A glutamate set among valines and leucines marks the site studied here, a mostly hydrophobic, strand-rich face of the ATP synthase F1 epsilon subunit from Pseudomonadota. The binder was a nanobody, numbered sequentially rather than by an antibody scheme. Every structure and binding outcome described here was computed, not measured.

Target: MKFTLLTPAQQLAETEATYVTVAGEAGDFGVLPGHMPLVSTLRPGGTVSVTDKDGKTETFTVSAGVAEVSPTSVVILAETATRA

Starting nanobody: DVQLVESGGGSVQAGGSLRLSCAASGRNEKLILMAWFRQAPGKEREFVVAIDGSGSLTSYADSVKGRFTISVDNAKDTVYLQMNSLKPEDTAVYYCAAVAWNRETGKDYLYWGLGTQVTVSS

A model of the two together, with the target as the first chain:
């Protein structure tokens, strides 16, 4: 599935992911390919992690924002984000 | 490219209502997500609400739940934010944001409006 992380300053990441974890305001959740559509507000100061096809994981700390999830994609829009 | 133009800002007393509009143009891109952010003087920009490209899925920040409502028109190129029961702490510049998929590049891009001022006085 396609993972995209966007901030006003730049696109921080774009990769093919096998697994994504999201710090949602209602709690952390995981995303596999085929996940039902959802939109979730991000928990500021929480983490978003993305695992690629090789099993390598990148982790980002995010501020206020939103995650848009579809069966084939995850889009994270955050005001700020940093690699952990 | 997508252009976003906000309107509907102004001054209102506490308890009042305002309706913001955000018109999107740029028809060769697919809208994935539209959102409102706000920034008060001396504070970081904060998330308010988002709606997906279909207009069916929404998520609200806790500070505005029950008071603010996001919607889209039938053409899905104008997003509205109905703000009721306004409080002085809602005073900010409100920015419209959109994430759009570009058919030519296959990539997602983030677009911002210039913002509209909302002032809520006691």
């Amino acid at each position: 599935m396609k993972f995209t992380l966007l901030t006003p300053a730049q696109q921080l990441a774009e990769t093919e992911a096998t697994y994504v974890t999201v710090a949602g305001e209602a709690g952390d959740f995981g995303v596999l390919p085929g996940h039902m559509p959802l939109v979730s507000t991000l928990r500021p100061g929480g983490t978003v992690s993305v695992t690629d096809k090789d099993g390598k994981t990148e982790t980002f700390t995010v501020s206020a924002g939103v995650a848009e999830v579809s069966p084939t994609s995850v889009v994270i829009l955050a005001e700020t984000a940093t690699r952990a | 490219d997508v252009q976003l133009v906000e309107s509907g800002g102004g001054s209102v007393q506490a308890g009042g209502s305002l309706r913001l509009s955000c018109a999107a143009s740029g028809r060769n891109e697919k809208l994935i997500l539209m959102a409102w952010f706000r920034q008060a003087p001396g504070k970081e920009r904060e998330f308010v609400v988002a709606i997906d490209g279909s207009g069916s899925l929404t998520s609200y920040a806790d500070s505005v739940k029950g008071r603010f409502t996001i919607s889209v028109d039938n053409a899905k190129d104008t997003v509205y934010l109905q703000m009721n029961s306004l409080k002085p702490e809602d005073t900010a510049v409100y920015y419209c944001a959109a994430v759009a998929w570009n058919r030519e590049t296959g990539k997602d891009y983030l677009y911002w409006g210039l913002g509209t001022q909302v002032t809520v006085s006691s």

That glutamate, target Glu68, lay against Ile32 and Leu33 of the nanobody's CDR1. CDR2 covered target residues Pro37 to Thr41, CDR3 reached the stretch from Lys2 to Pro8, and framework residues also contributed. Each variant was built on and compared with the template, the best design up to that point. Mutations always refer to the nanobody.

## Variant 1: CDR2 and CDR3

With Ala50→Ile/Leu57→Ile/Leu110→Ile, predicted binding was far weaker. The original residues had packed against target Val66, Pro37 to Val39, and the patch around Leu6 and Leu77, respectively. Isoleucine branches close to the backbone and may have fitted poorly, but no reliable pose emerged to show where.

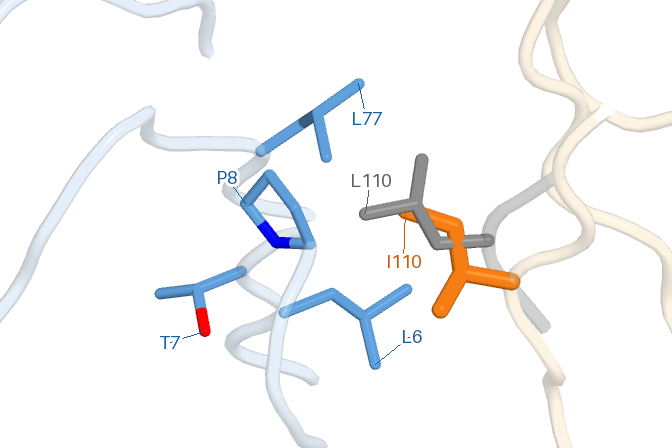
Leu110→Ile beside target Leu6, Thr7, Pro8 and Leu77, with the old side chain gray, the new one orange and target residues blue. Only one of the repeated predictions is pictured each time, with dashes for its possible hydrogen bonds; the text goes by what most predictions agree on, which may be fewer bonds.

## Variant 2: position 57

Leu57→Asn in CDR2 was favored by the calculation and became the template. Asparagine kept leucine's contacts with target Leu38 and Val39 but gave up Pro37, while nanobody Asp52 came close to the like-charged target Glu68. These contacts do not explain the gain, although a polar amide may suit a partly exposed position.

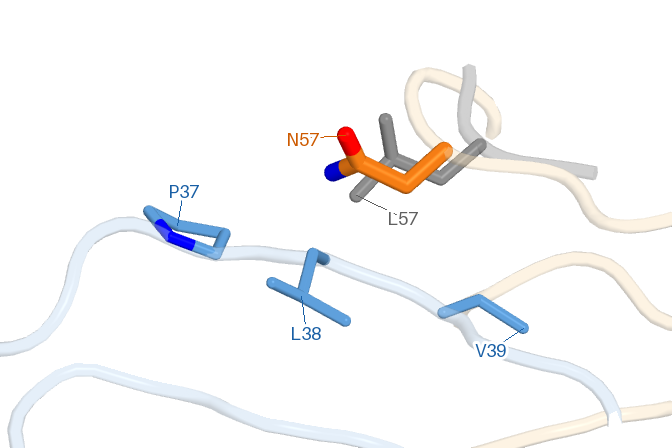
Leu57→Asn beside target Pro37, Leu38 and Val39.

## Variant 3: position 59

Computed binding fell sharply with Ser59→Tyr. This CDR2 serine had nestled against target Val39 and Ser40, hydrogen bonding to the backbone and side chain of Thr41. The variant could not be placed with confidence, plausibly because a ring overfilled that space.

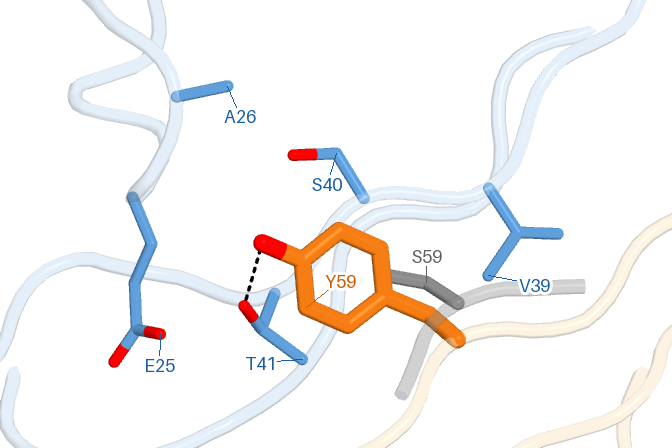
Ser59→Tyr with target Glu25, Val39, Ser40 and Thr41.

## Variant 4: position 108

Asp108→His in CDR3 left predicted binding about the same and was not retained. Histidine preserved the hydrogen bond to target Thr4 and exchanged a salt bridge with Lys2 for packing on Val75. Nanobody Ile32 also shifted from Glu68 to Val75. The gains and losses apparently balanced.

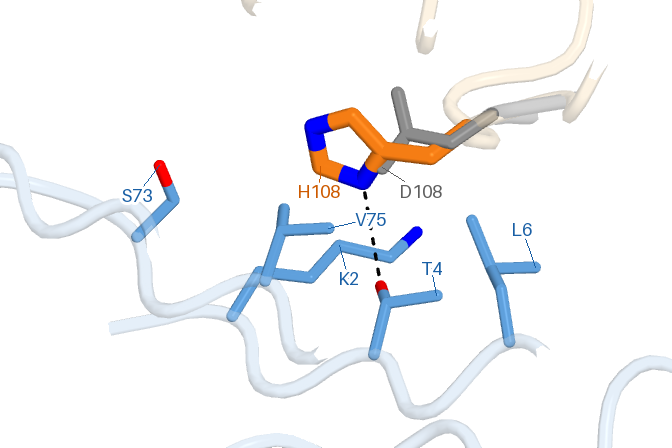
Asp108→His with target Lys2, Thr4 and Val75.

## Variant 5: CDR1 and CDR2

Ile32→Lys/Ala50→Tyr/Asn57→Lys was strongly disfavored by the calculation. The replaced residues had rested on target Glu68, Val66, and Leu38 and Val39, respectively. Lysine could in principle pair with Glu68, whereas tyrosine needs much more room than alanine. Without a dependable pose, these effects could not be separated.

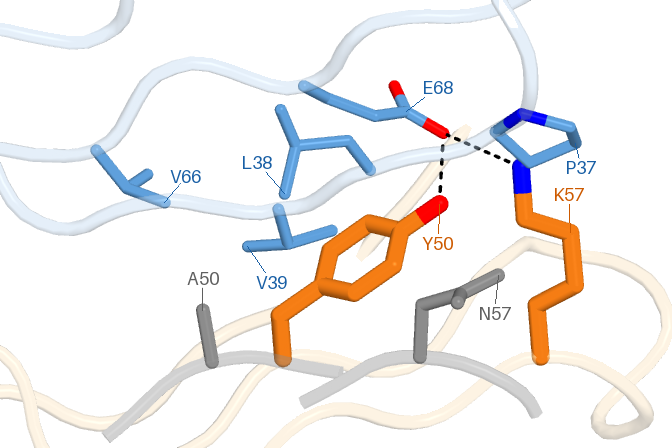
Ala50→Tyr/Asn57→Lys with target Leu38, Val39, Val66 and Glu68.

## Variant 6: position 107

Computed binding was essentially unchanged by Lys107→Arg, and the template stood. The CDR3 lysine had only grazed target Lys2 and Glu14, whereas arginine formed a salt bridge with Glu14. Such pairs often gain little when water competes for both charges.

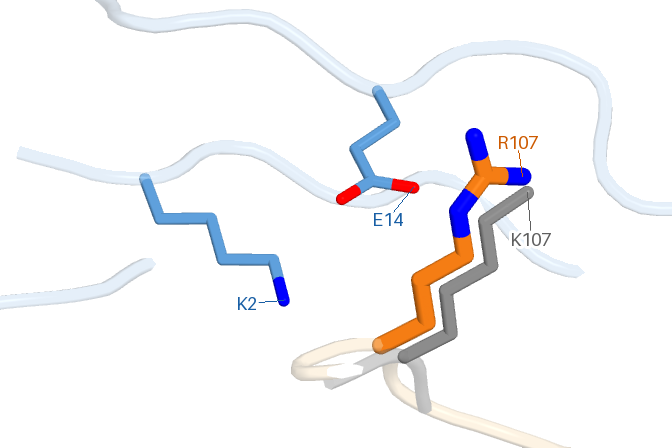
Lys107→Arg with target Lys2 and Glu14.

## Variant 7: all three CDRs

Leu33→Phe/Asn57→His/Leu110→Ile made predicted binding much weaker. Leu33 had packed on target Val39 and Glu68; phenylalanine left Val39 and extended to Val66, Val75 and Leu77, while nanobody Val99 lost Val75. His57 traded Leu38 and Val39 for Pro37, and Ile110 no longer packed on Leu6 or Thr7. The ring at 33 may have crowded the interface, but any of the mutations could have contributed.

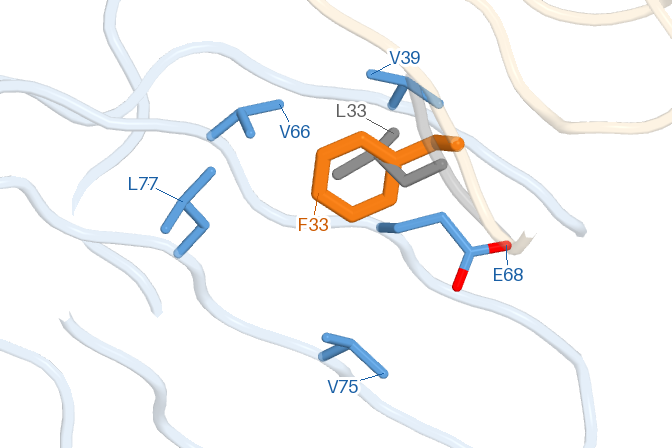
Leu33→Phe with target Val39, Val66, Glu68, Val75 and Leu77.

## Variant 8: position 110

Leu110→Gly had no clear effect on computed binding and was set aside. The CDR3 leucine had covered target Leu6, Thr7, Pro8 and Leu77, whereas glycine merely brushed Leu6. Nanobody Phe37 lost Leu77 and Asp108 lost its hydrogen bond to Thr4, but Val99 picked up Leu77 and Lys107 paired with Glu14. Rearrangement seems to have made the large side chain dispensable.

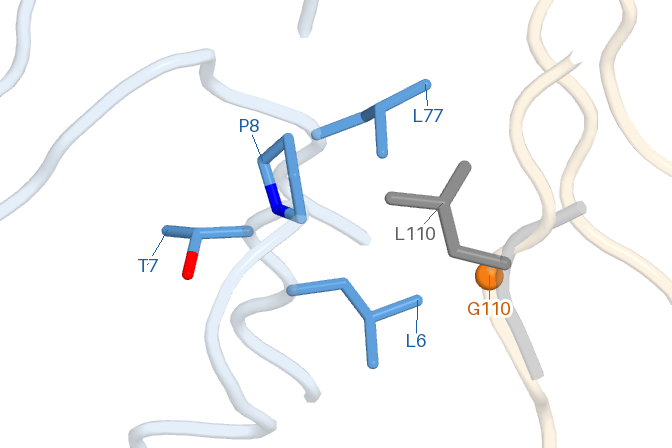
Leu110→Gly with target Leu6, Thr7, Pro8 and Leu77.

## Variant 9: positions 107, 108 and 110

Predicted binding was stronger with Lys107→Arg/Asp108→His/Leu110→Ser, which joined Asn57 in the new template. Arg107 formed a salt bridge with target Glu14 and a hydrogen bond with Gln11. His108 gave up Lys2, but hydrogen bonded to Thr4 and packed on Thr4 and Val75. Ser110 retained only Leu6, and nanobody Val99 and Trp112 closed onto Leu77. Asp52 also moved away from target Glu68.

The arginine and histidine had each been neutral alone, and the serine was not tested separately. A smaller residue at 110 may have let its neighbors settle, but the gain can be credited only to the set.

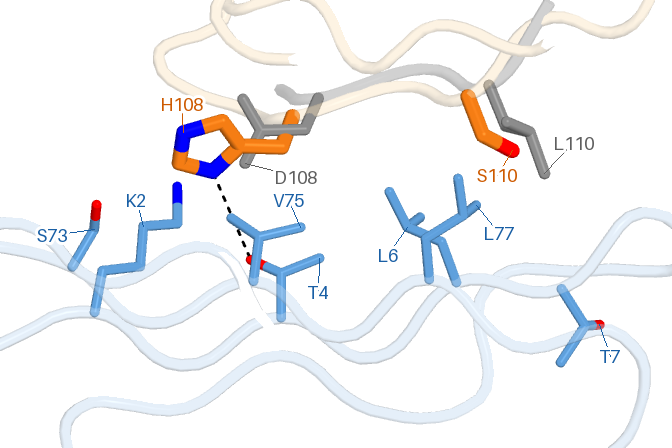
Asp108→His/Leu110→Ser with target Thr4, Leu6, Val75 and Leu77.

## Variant 10: positions 57, 59 and 108

Asn57→Gly/Ser59→Met/His108→Ser sent computed binding steeply down. Gly57 scarcely reached target Val39. Met59 packed along Val39 to Thr41 without serine's hydrogen bonds, and Ser108 lost histidine's hold on Thr4 and Val75. A new hydrogen bond from nanobody Ser110 to the target Thr7 backbone apparently could not compensate.

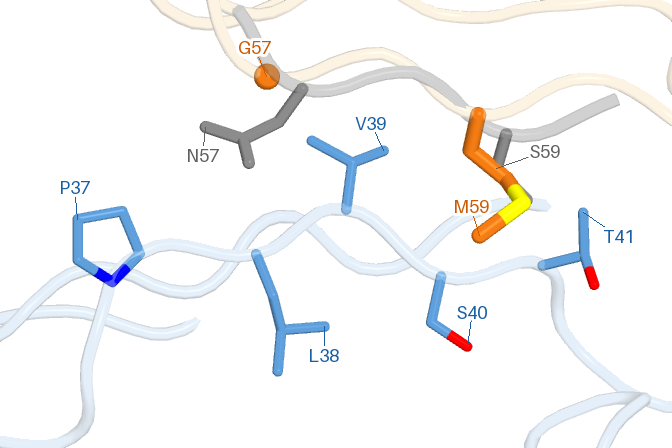
Asn57→Gly/Ser59→Met along target Pro37 to Thr41.

## Variant 11: positions 57, 99 and 106

The calculation heavily disfavored Asn57→Arg/Val99→Tyr/Gly106→Phe. In the template, Asn57 lay on target Leu38 and Val39, Val99 of CDR3 sat against Leu6, Val75 and Leu77, and the Gly106 backbone hydrogen bonded to Lys2. Every replacement added bulk, which suggests crowding, though the model offered no trustworthy pose.

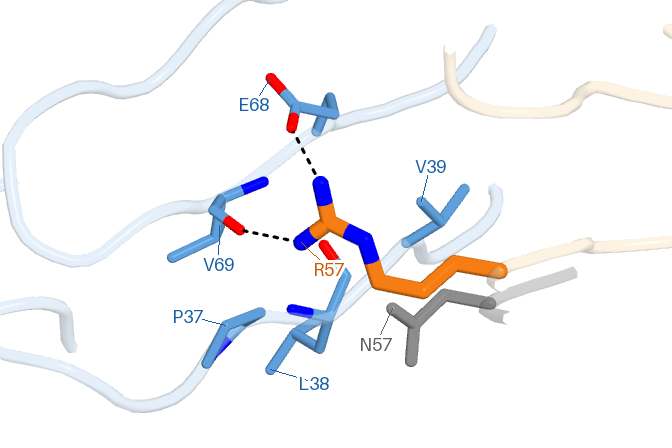
Asn57→Arg with target Pro37, Leu38, Val39 and Glu68.

## Variant 12: position 33

Leu33→Tyr alone weakened predicted binding greatly. Tyrosine kept target Glu68, reached Val66, Val75 and Leu77, and hydrogen bonded to the Leu77 backbone. However, it abandoned Val39, and nanobody Val99 lost Val75, as in the Phe33 variant. Leucine's fit here seems to have mattered more than added contacts.

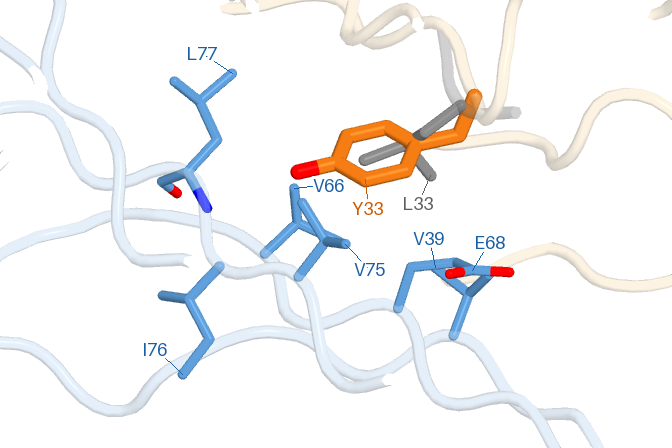
Leu33→Tyr with target Val39, Val66, Glu68, Val75 and Leu77.

## Variant 13: positions 59, 99 and 109

Computed binding dropped a long way with Ser59→Asp/Val99→Arg/Tyr109→Met. Asp59 kept serine's hydrogen bonds to target Thr41. Arg99 gained a salt bridge with Glu68 but lost Leu77, and Met109, like the tyrosine, made only glancing contact. Nanobody Arg107 lost Gln11 and Glu14. Burying new charges may have been costly, although no single cause was isolated.

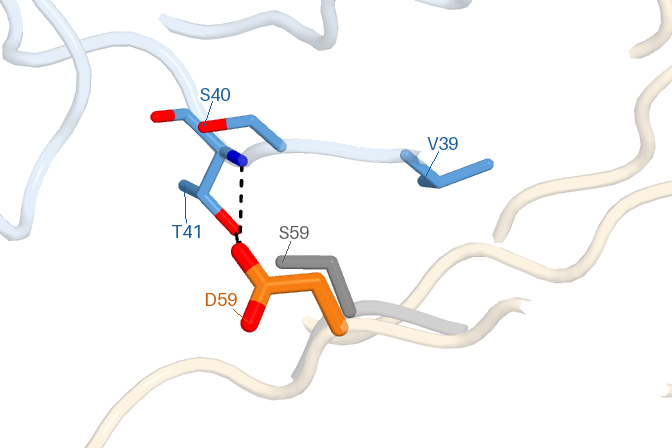
Ser59→Asp with target Val39, Ser40 and Thr41.

## Variant 14: positions 33, 57 and 110

For Leu33→Ile/Asn57→Ser/Ser110→Phe, predicted binding was far weaker. The mutations altered the branching against target Val39 and Glu68, shortened the side chain on Leu38, and put a ring where serine had met Leu6. The resulting complex was too uncertain to show which mattered.

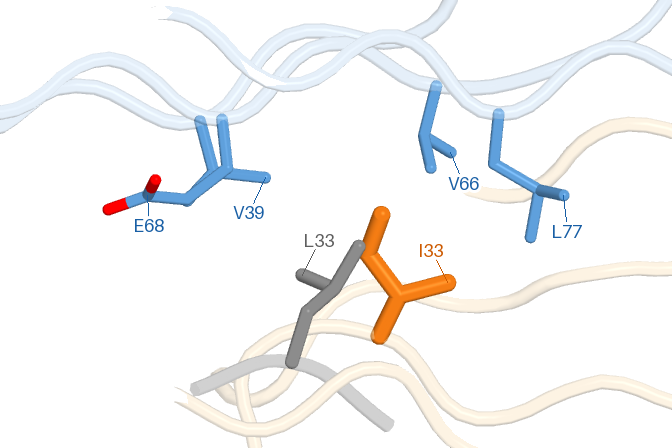
Leu33→Ile with target Val39, Val66, Glu68 and Leu77.

## Variant 15: position 52

Asp52→Ile in CDR2 was strongly disfavored by the calculation. Both side chains packed on target Val39, but with isoleucine, nanobody Leu33 and Asn57 lost Val39, and Ser59 lost Ser40. Although a hydrophobic residue looks a natural partner for valine, aspartate may have helped hold the loop and its neighbors in place.

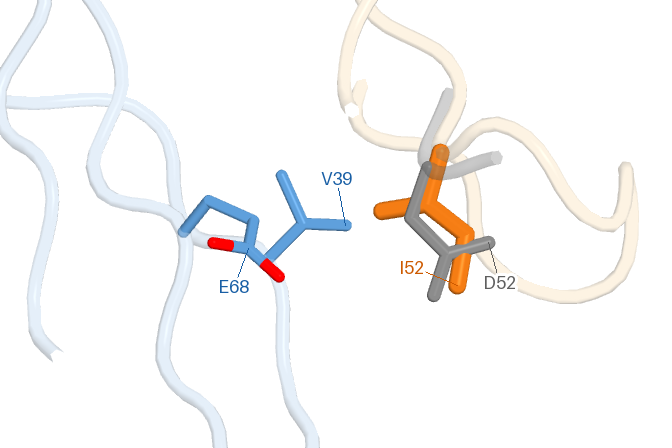
Asp52→Ile with target Val39 and Glu68.

## Variant 16: positions 33, 108 and 109

Leu33→Tyr/His108→Tyr/Tyr109→Asn lowered computed binding markedly. Tyr33 again left target Val39 and bonded to the Leu77 backbone. Tyr108 packed on Thr4 and Val75 without histidine's hydrogen bond, and Asn109 stayed at the fringe of Leu6. Because Tyr33 alone had caused a large predicted loss, the other mutations could not be judged.

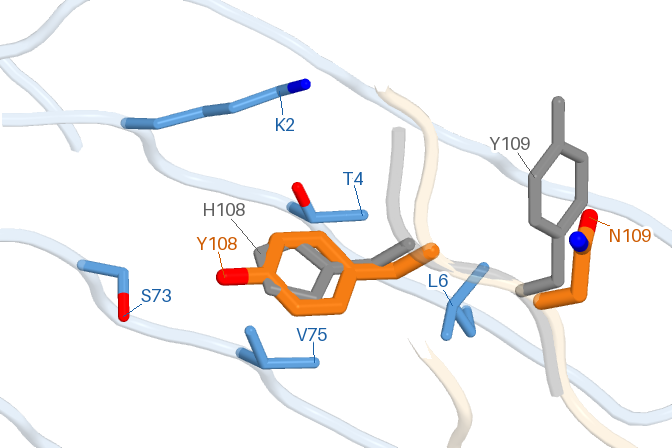
His108→Tyr/Tyr109→Asn with target Thr4, Leu6 and Val75.

## What the predictions favor

The best design was variant 9, carrying Leu57→Asn/Lys107→Arg/Asp108→His/Leu110→Ser. Its predicted binding was far stronger than that of the starting nanobody, and its interface was modelled with confidence.

Final nanobody: DVQLVESGGGSVQAGGSLRLSCAASGRNEKLILMAWFRQAPGKEREFVVAIDGSGSNTSYADSVKGRFTISVDNAKDTVYLQMNSLKPEDTAVYYCAAVAWNRETGRHYSYWGLGTQVTVSS

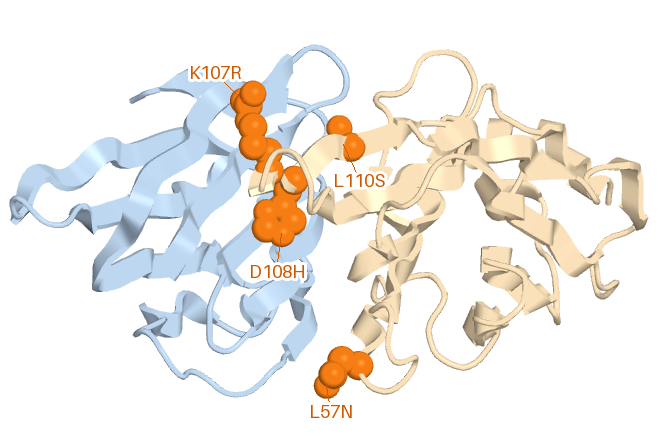
The final complex, with the target pale blue, the nanobody pale orange and the mutated side chains as orange spheres.

The predictions favored compact side chains over the target's hydrophobic center: Leu33 against Val39 and Glu68, Ala50 against Val66, and Val99 against Leu6, Val75 and Leu77, although positions 50 and 99 were changed only in combinations. Framework Phe37, Phe47 and Trp112 added packing, and Arg45 paired with target Glu79; these were never varied.

Along target Leu38 to Thr41, the preference was for modest polar residues: Asp52, Asn57 and a hydrogen-bonding Ser59. In CDR3, with the Gly106 backbone bonded to target Lys2, the favored combination was arginine at 107 for Gln11 and Glu14, histidine at 108 for Thr4 and Val75, and a small serine at 110 for Leu6.

The clearest mutations to avoid were tyrosine at 33 or 59 and isoleucine at 52, each strongly disfavored on its own. Variants that put a positive charge near target Glu68 also fared poorly in the calculation, though always alongside other mutations.